Designing a helical minibinder for a pentatricopeptide repeat protein

A glutamate stands out from one helix of the target, its negative charge set beside a patch of methionine, leucine and valine side chains. The target is a pentatricopeptide repeat-containing protein from rosids, possibly a single domain of it, and the binder is a 91-residue minibinder. All binding outcomes here come from predictions of the interface, and the structures too are computed rather than measured.

Target sequence: MIMLLGRNKKIDMAEELFSQVLEKGLKPDSRMCGEMIGVYLQVGMTEKAMEIYGSMKKWGCSPDKFTFTVLITNLERNGQHQQLLESLKQDCLDHVEFPDKFLKQLQQDKLPVQGDVDGSCCSKYYY

Starting binder sequence: GFREELEDIFAEILAILENADEMSEEDLRRDVSVAFSALFSFLRKLLRREERGARSAGDEEALRKIIDKIIEVFDELLRILRRRRRSSSSQ

Predicted complex (target, then binder):
Amino acid sequence: MIMLLGRNKKIDMAEELFSQVLEKGLKPDSRMCGEMIGVYLQVGMTEKAMEIYGSMKKWGCSPDKFTFTVLITNLERNGQHQQLLESLKQDCLDHVEFPDKFLKQLQQDKLPVQGDVDGSCCSKYYY
Amino acid sequence: GFREELEDIFAEILAILENADEMSEEDLRRDVSVAFSALFSFLRKLLRREERGARSAGDEEALRKIIDKIIEVFDELLRILRRRRRSSSSQ
Repeated sequence: MIMLLGRNKKIDMAEELFSQVLEKGLKPDSRMCGEMIGVYLQVGMTEKAMEIYGSMKKWGCSPDKFTFTVLITNLERNGQHQQLLESLKQDCLDHVEFPDKFLKQLQQDKLPVQGDVDGSCCSKYYY
Repeated sequence: GFREELEDIFAEILAILENADEMSEEDLRRDVSVAFSALFSFLRKLLRREERGARSAGDEEALRKIIDKIIEVFDELLRILRRRRRSSSSQ
């Protein structure tokens, strides 16, 4: 709990910068939204990440491969959001070219059979 | 390490600001978005470092000061983009 004060500062900085884009009328693009979603998921704030995701349509952008990669891989790792995960896989059908291939590739990349090359107990993040 | 990466991000956004007058609105918007993404990716790295119980204190404060400078440059870039959007969309 006390350790969260430093973490909350970094989240506040990200939220401030994202809100400046909105305040100046520059509607975030899909990449900016995906990055903000990634920040929230990194700290376990799934509900806030989904608020960004749900707002993308009104901001005039749509989820892309980066967005679904960030959402699906983090939610699969946690294993606690099965209903949401299935909903996102359905949404993927409307937003990604060749969604079956994309989803199969995410499953293959997720498989931990070879392990982490860094040898740490935590998974390595590429994004 | 982290300080060097953050200094590279800072140098990139300063270069965008320095050349903004010579850039089209579309190119400026794209470059600002790329720099935004780089900063956010960096912030996620910091958050992962904190989760692993990395040392706090001095290094974090120095990094935060550089991030504050980066945010000031972003604010100026966003103001430039706002002025261009207003000019092109109305009168």

That glutamate is the target's E35, and it faces the binder's second helix, where S37 forms a hydrogen bond to it and R44 a salt bridge. The binder's third helix runs alongside, reaching from the target's K10 to its K24 and L26. Every substitution is made in the binder, and each variant is built on and compared with the reference, the best design up to that point.

Variant 1. L46I and E50Q alter two residues of the second helix that meet the target's K10, the leucine by packing and the glutamate through a salt bridge. The pair is expected to reduce affinity. No reliable pose emerges, so the new contacts are unknown. Glutamine cannot supply the charge of a salt bridge, and isoleucine, branched close to the backbone, suits a helix less well than leucine. Either could contribute.

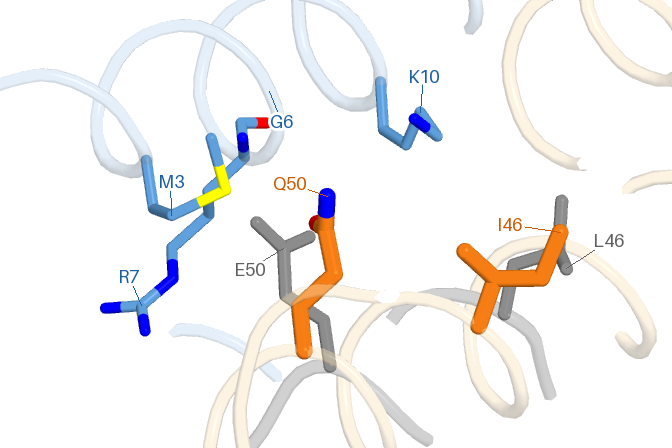
L46I and E50Q near the target's R7 and K10, with old side chains in gray, new ones in orange and target residues in blue. These views use one predicted model apiece and draw its polar contacts as dashes; some don't hold up in repeat predictions, and the text doesn't count them.

Variant 2. E50W and D75N replace the acidic partners of two target lysines: E50 pairs with K10, and D75, on the third helix, with K24. The calculation strongly disfavors this variant and cannot place it with confidence. Losing a salt bridge at each end of the site is a plausible cause, although the bulk of tryptophan may also matter.

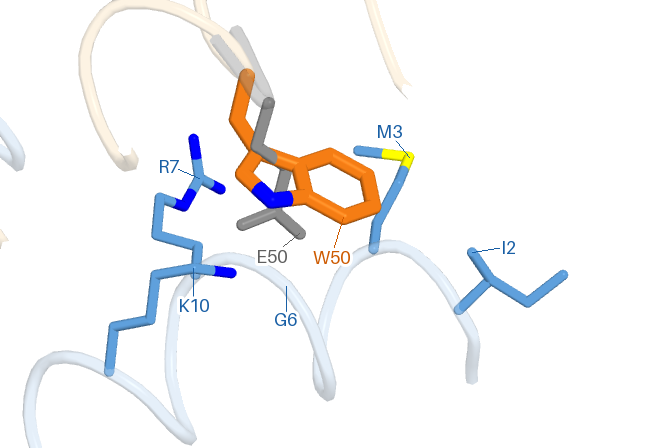
E50W with the target's M3, G6, R7 and K10.

Variant 3. R29H changes an arginine that hydrogen bonds to the backbone of the target's K27, while D68R changes an aspartate that only grazes the target's M13. Together they are predicted to be deleterious, and the binding geometry becomes uncertain. Histidine may be too short to reach the loop, or the new arginine may be unwelcome on a target surface rich in lysines.

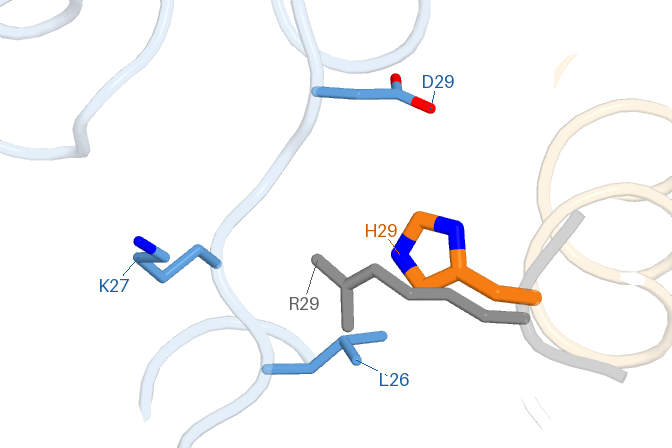
R29H beside the target's L26, K27 and D29.

Variant 4. I71S acts alone, at a third-helix position that makes only glancing contact with the target's Q20. It is expected to reduce affinity sharply, and no dependable pose is found. So faint a contact does not explain the loss. The isoleucine may help hold the binder's helices together or keep water out of the interface, jobs for which a small polar serine is poorly suited.

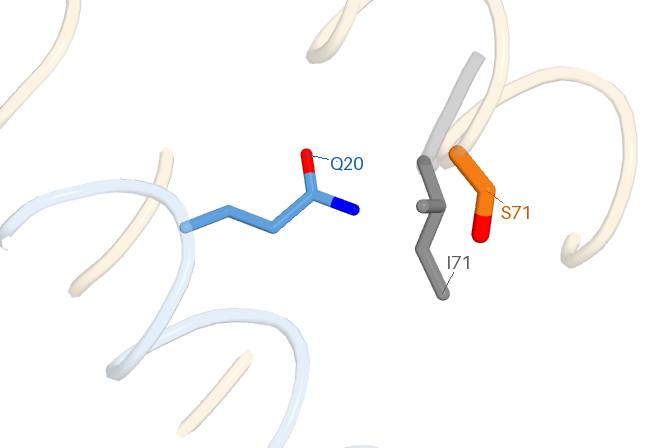
I71S and the target's Q20.

Variant 5. F36Y adds a hydroxyl to a ring that rests on the target's L17 and M32, and S41D replaces a serine at the fringe of the target's E35. The combination is predicted to be highly deleterious, leaving no trustworthy model of the complex. There are two likely liabilities: a polar group pushed into a nonpolar patch, and a negative charge set beside another. This variant cannot separate them.

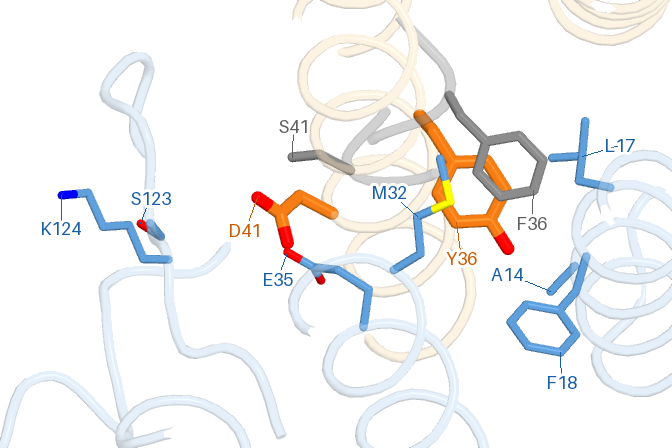
F36Y and S41D with target residues including L17, F18, M32 and E35.

Variant 6. D68I replaces the aspartate that skims the target's M13, and L78H replaces a leucine nestled among the target's Q20, V21, K24 and L26. This pair is heavily disfavored by the calculation, which settles on no clear pose. The leucine has more contact to lose, and a flat, polar histidine would probably fit its place poorly, but a role for D68I cannot be excluded.

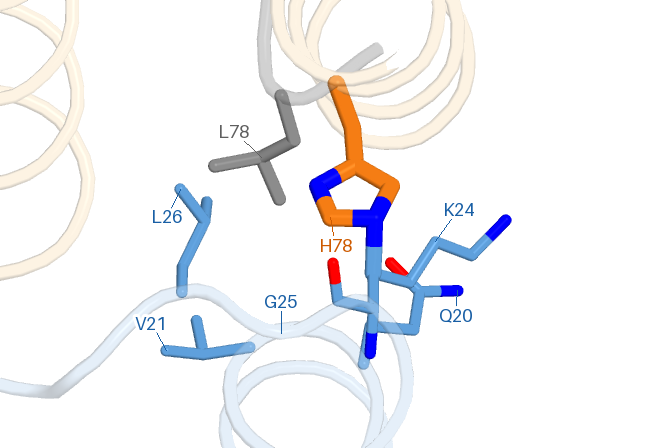
L78H among the target's Q20, V21, K24 and L26.

Variant 7. S33Y puts a tyrosine in the second helix where serine hydrogen bonds to the target's D29. The substitution is expected to enhance affinity greatly, and the variant becomes the reference. Y33 hydrogen bonds to the backbone of the target's K27 and lies against its K27, P28, D29 and M32. Elsewhere, the binder's I71 gains contact with the target's L17, while S37 loses its hydrogen bond and packing with the target's E35, and R44 loses its bond to that residue's backbone. The likely advantage is that tyrosine covers a stretch of loop too broad for serine while still offering a polar tip.

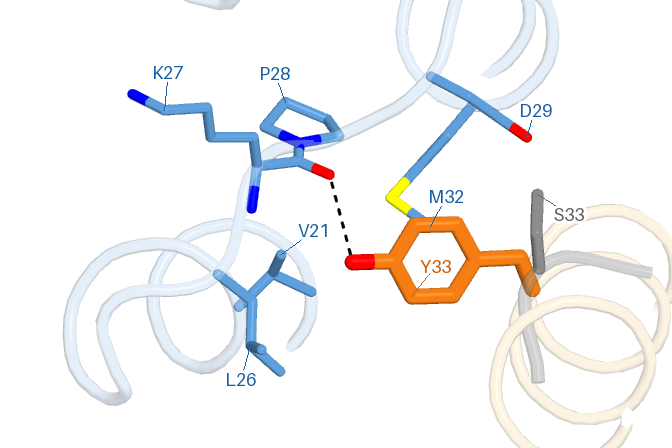
S33Y against the target's K27, P28, D29 and M32.

Variant 8. L46E and L47E convert two leucines to glutamates. Both leucines touch the target's K10, and L47 also touches its R7 and V43. A large reduction in affinity is expected, and the variant has no convincing pose of its own. Acids might seem natural partners for lysine and arginine, but those side chains have long hydrocarbon stems. The leucines probably pack on these stems, and glutamates would trade that packing for a crowd of negative charges near the binder's E50 and E51.

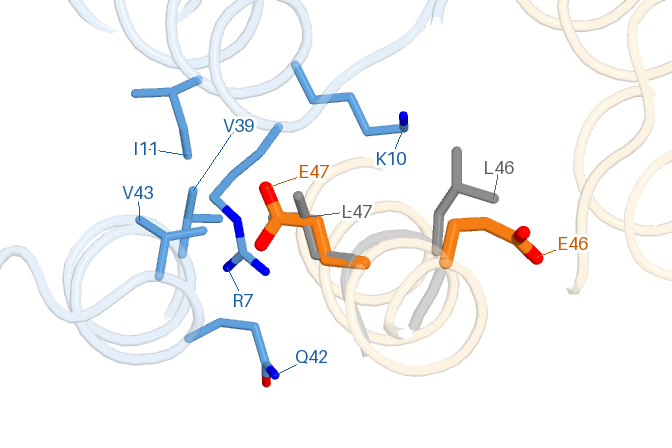
L46E and L47E, laid onto the reference pose, near the target's R7, K10 and V43.

Variant 9. A57M changes a third-helix position with no lasting target contact, and R82Q changes an arginine that leans on the target's K24. The calculation favors the pair, and both substitutions join Y33 in the new reference. Q82 stays against the target's K24 and adds a hydrogen bond to its backbone, whereas M57 remains out of steady contact. The binder's L43 and R64 also pick up the target's M13 and M3, respectively. Removing a positive charge beside a lysine is an appealing explanation, but an indirect effect of M57 is possible too.

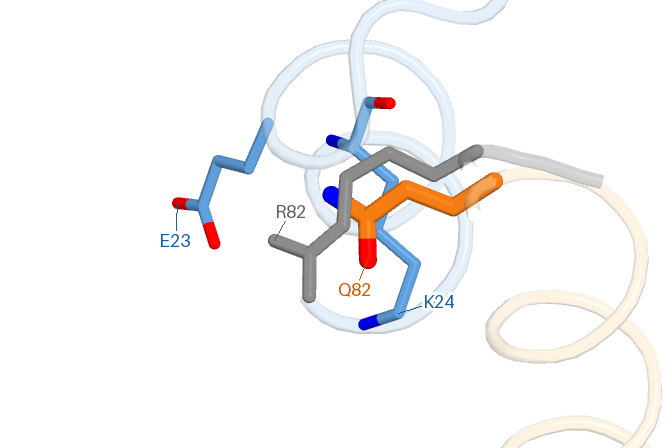
R82Q next to the target's E23 and K24.

Variant 10. S37G removes a side chain that now only brushes the target's R31, M32 and E35, and R84K changes a residue with no persistent target contact. The variant is predicted to be deleterious. G37 still skims the target's R31 and E35, K84 makes no steady contact, and the binder's R64 loses the target's M3. These small shifts explain little, though glycine's flexibility could weaken the second helix in the middle of the interface.

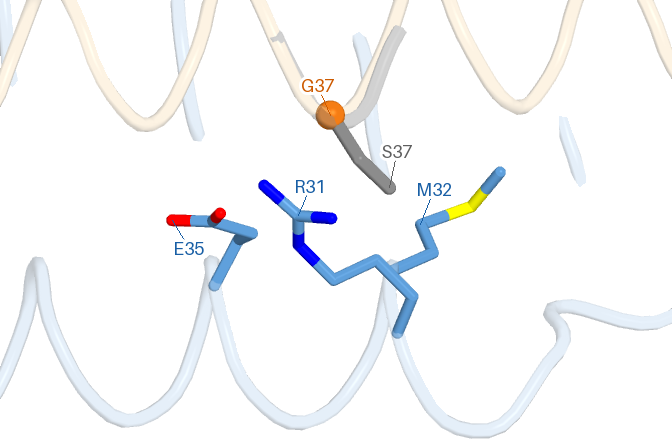
S37G facing the target's R31, M32 and E35.

Variant 11. S41G alters a residue joined to the target's E35 by a backbone hydrogen bond, and R48K alters one that packs against the target's Q42 and Y126. The calculation disfavors this combination. G41 keeps the hydrogen bond, and K48 keeps Q42 but loses Y126. The binder's S37 gains a bond to the backbone of the target's M32, and its F40 gains contact with the target's F18. Lysine lacks arginine's flat end group, which sits well on aromatic rings, so it may be a poorer partner for Y126. The glycine could also loosen the helix.

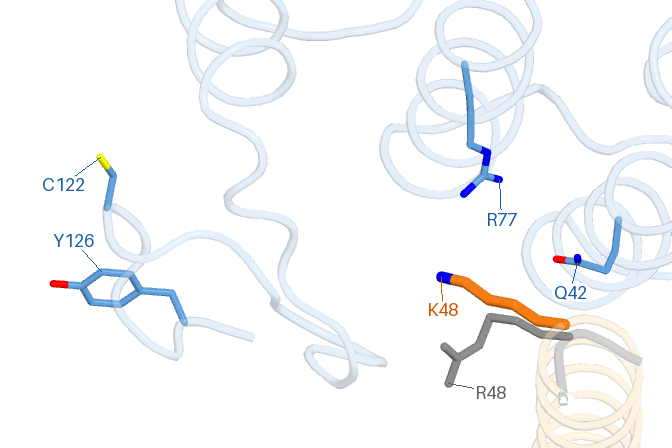
R48K with target residues including Q42 and Y126.

Variant 12. F36N replaces the ring that now contacts the target's L17, F18, V21 and M32. R44L replaces the arginine that forms a salt bridge with the target's E35 and lies across its G38 and V39. The pair is predicted to be severely deleterious, and the pose is left unresolved. Asparagine is too small and polar to stand in for phenylalanine, and leucine cannot pair with an acid, so either change might account for the loss.

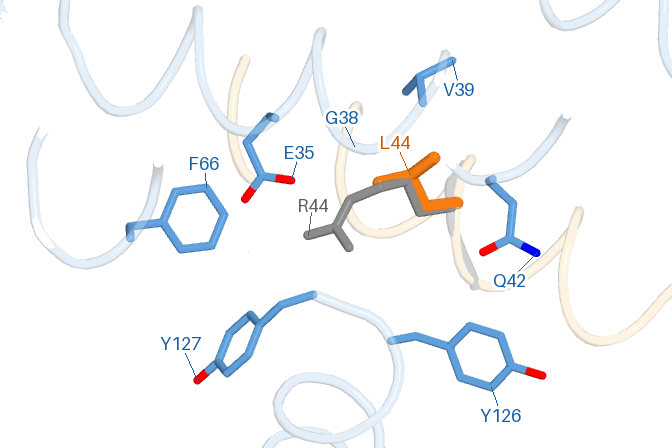
R44L, laid onto the reference pose, near the target's E35, G38 and V39.

Variant 13. Y33Q replaces the tyrosine lying along the target's K27, P28, D29 and M32, while E60N replaces a glutamate in marginal contact with the target's L4 and L5. The result is predicted to be neutral, so the reference stays. Q33 retains the bond to the K27 backbone and the packing on D29 and M32, and N60 just reaches the target's I2. The binder's R29 gains the target's L26, while F40, E50 and R64 each lose a packing contact. Reaching the loop backbone and M32 may therefore matter more than having a ring, unless E60N is masking a cost.

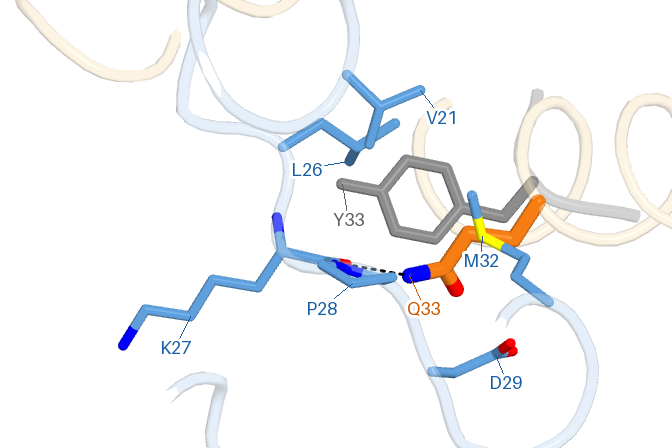
Y33Q beside the target's K27, P28, D29 and M32.

Variant 14. R48G, on its own, removes the side chain resting on the target's Q42 and Y126. This is expected to reduce affinity. G48 hardly reaches Q42 and has no contact with Y126, and the binder's L43 and R64 lose the target's M13 and M3. Both lysine and glycine at this position give up Y126, which suggests that the contact is useful, although here a more flexible helix may add to the cost.

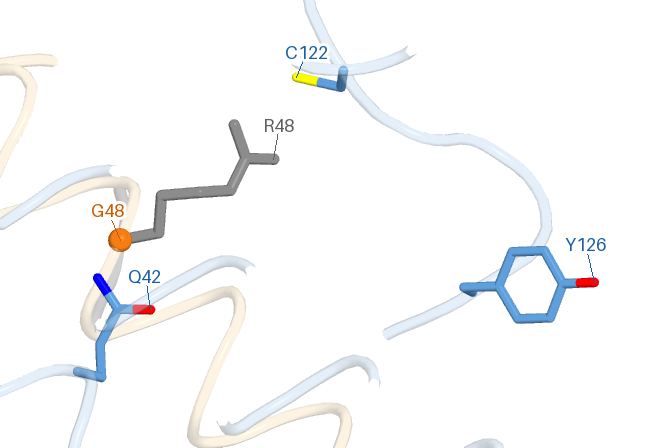
R48G with the target's Q42, C122 and Y126.

Variant 15. K45L changes a second-helix residue that makes no regular contact with the target, and L78H changes the leucine now packed on the target's V21 and K24. The variant is strongly disfavored by the calculation. The binder shifts, with H78 holding only K24 and L45 still making no steady contact. Its L81 and R64 lose the target's L26 and M3, and its L43 moves from the target's M13 to A14. L78H has now accompanied two large losses with different partners, which points toward a need for nonpolar packing here without isolating it.

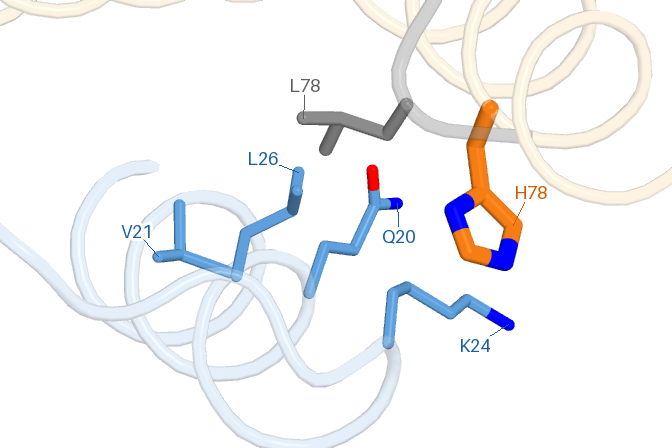
L78H with the target's Q20, V21, K24 and L26.

Variant 16. I71W enlarges a residue that now packs on the target's M13, and Q82H replaces the glutamine that touches the target's K24 and bonds to its backbone. Together they are expected to reduce affinity. H82 preserves both interactions, and W71 touches the target's M13 and L17 and hydrogen bonds to the M13 backbone. The binder's L43, however, loses M13. Tryptophan may crowd its neighbor, and alongside the serine result this hints that position 71 suits a medium-sized nonpolar residue. Q82H could share responsibility.

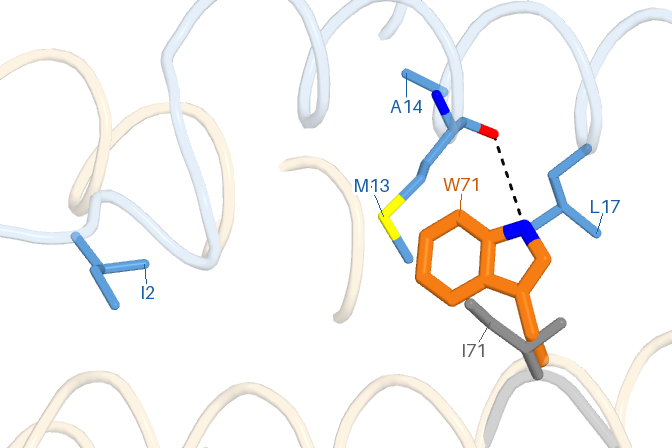
I71W near the target's M13, A14 and L17.

Variant 17. E51T shortens a second-helix residue that hydrogen bonds to the target's Q42. The calculation finds essentially no change, and the reference is retained. T51 loses the bond and makes only light contact with Q42. A hydrogen bond at the edge of an interface competes with water, which may be why this one seems to contribute so little.

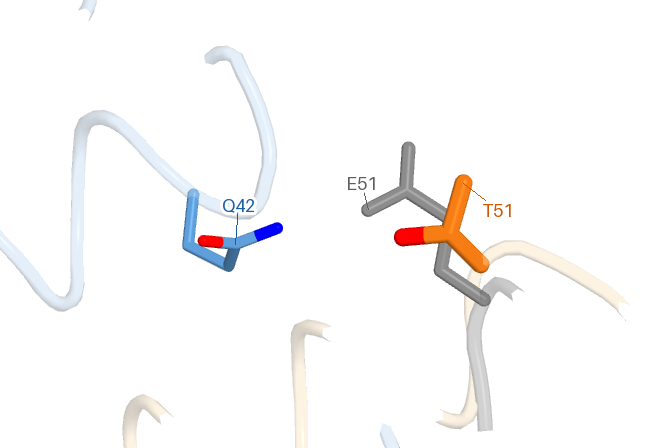
E51T and the target's Q42.

The best design overall is variant 9, which carries S33Y, A57M and R82Q. Its interface is predicted with confidence, and it is expected to have much higher affinity than the starting binder.

Final binder sequence: GFREELEDIFAEILAILENADEMSEEDLRRDVYVAFSALFSFLRKLLRREERGARSMGDEEALRKIIDKIIEVFDELLRILQRRRRSSSSQ

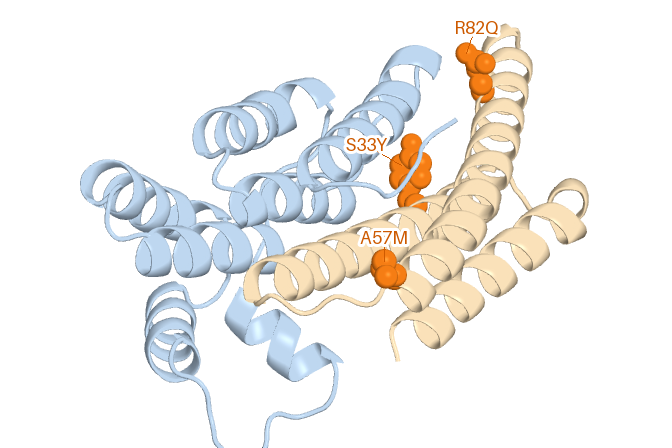
The whole final complex, with the target in pale blue, the binder in pale orange and side chains that differ from the start as orange spheres.

The predictions favor a binder with a nonpolar center. Its F36 and F40 cover the target's patch around L17, M32 and M36, L43 and I71 meet the target's M13, and L78 rests on the target's V21 and K24. At the target's R7 and K10, the favored design uses the leucines L46 and L47. Around these, it keeps complementary charges: R44 for the target's E35, E50 for its K10 and D75 for its K24. Most of these positions were changed only in pairs, and F40 and L43 not at all, so their individual importance is inferred.

The clearest single-substitution evidence favors tyrosine over serine at 33, isoleucine over serine at 71 and arginine over glycine at 48. Position 33 appears to need a side chain long enough to hydrogen bond to the target's K27 backbone, and glutamine may also serve. Neutral glutamine at 82 appears to suit the target's K24, while position 51 tolerates threonine. The predictions argue against polar or acidic replacements for the packing residues, against removing the salt bridges, and against glycine in the second helix.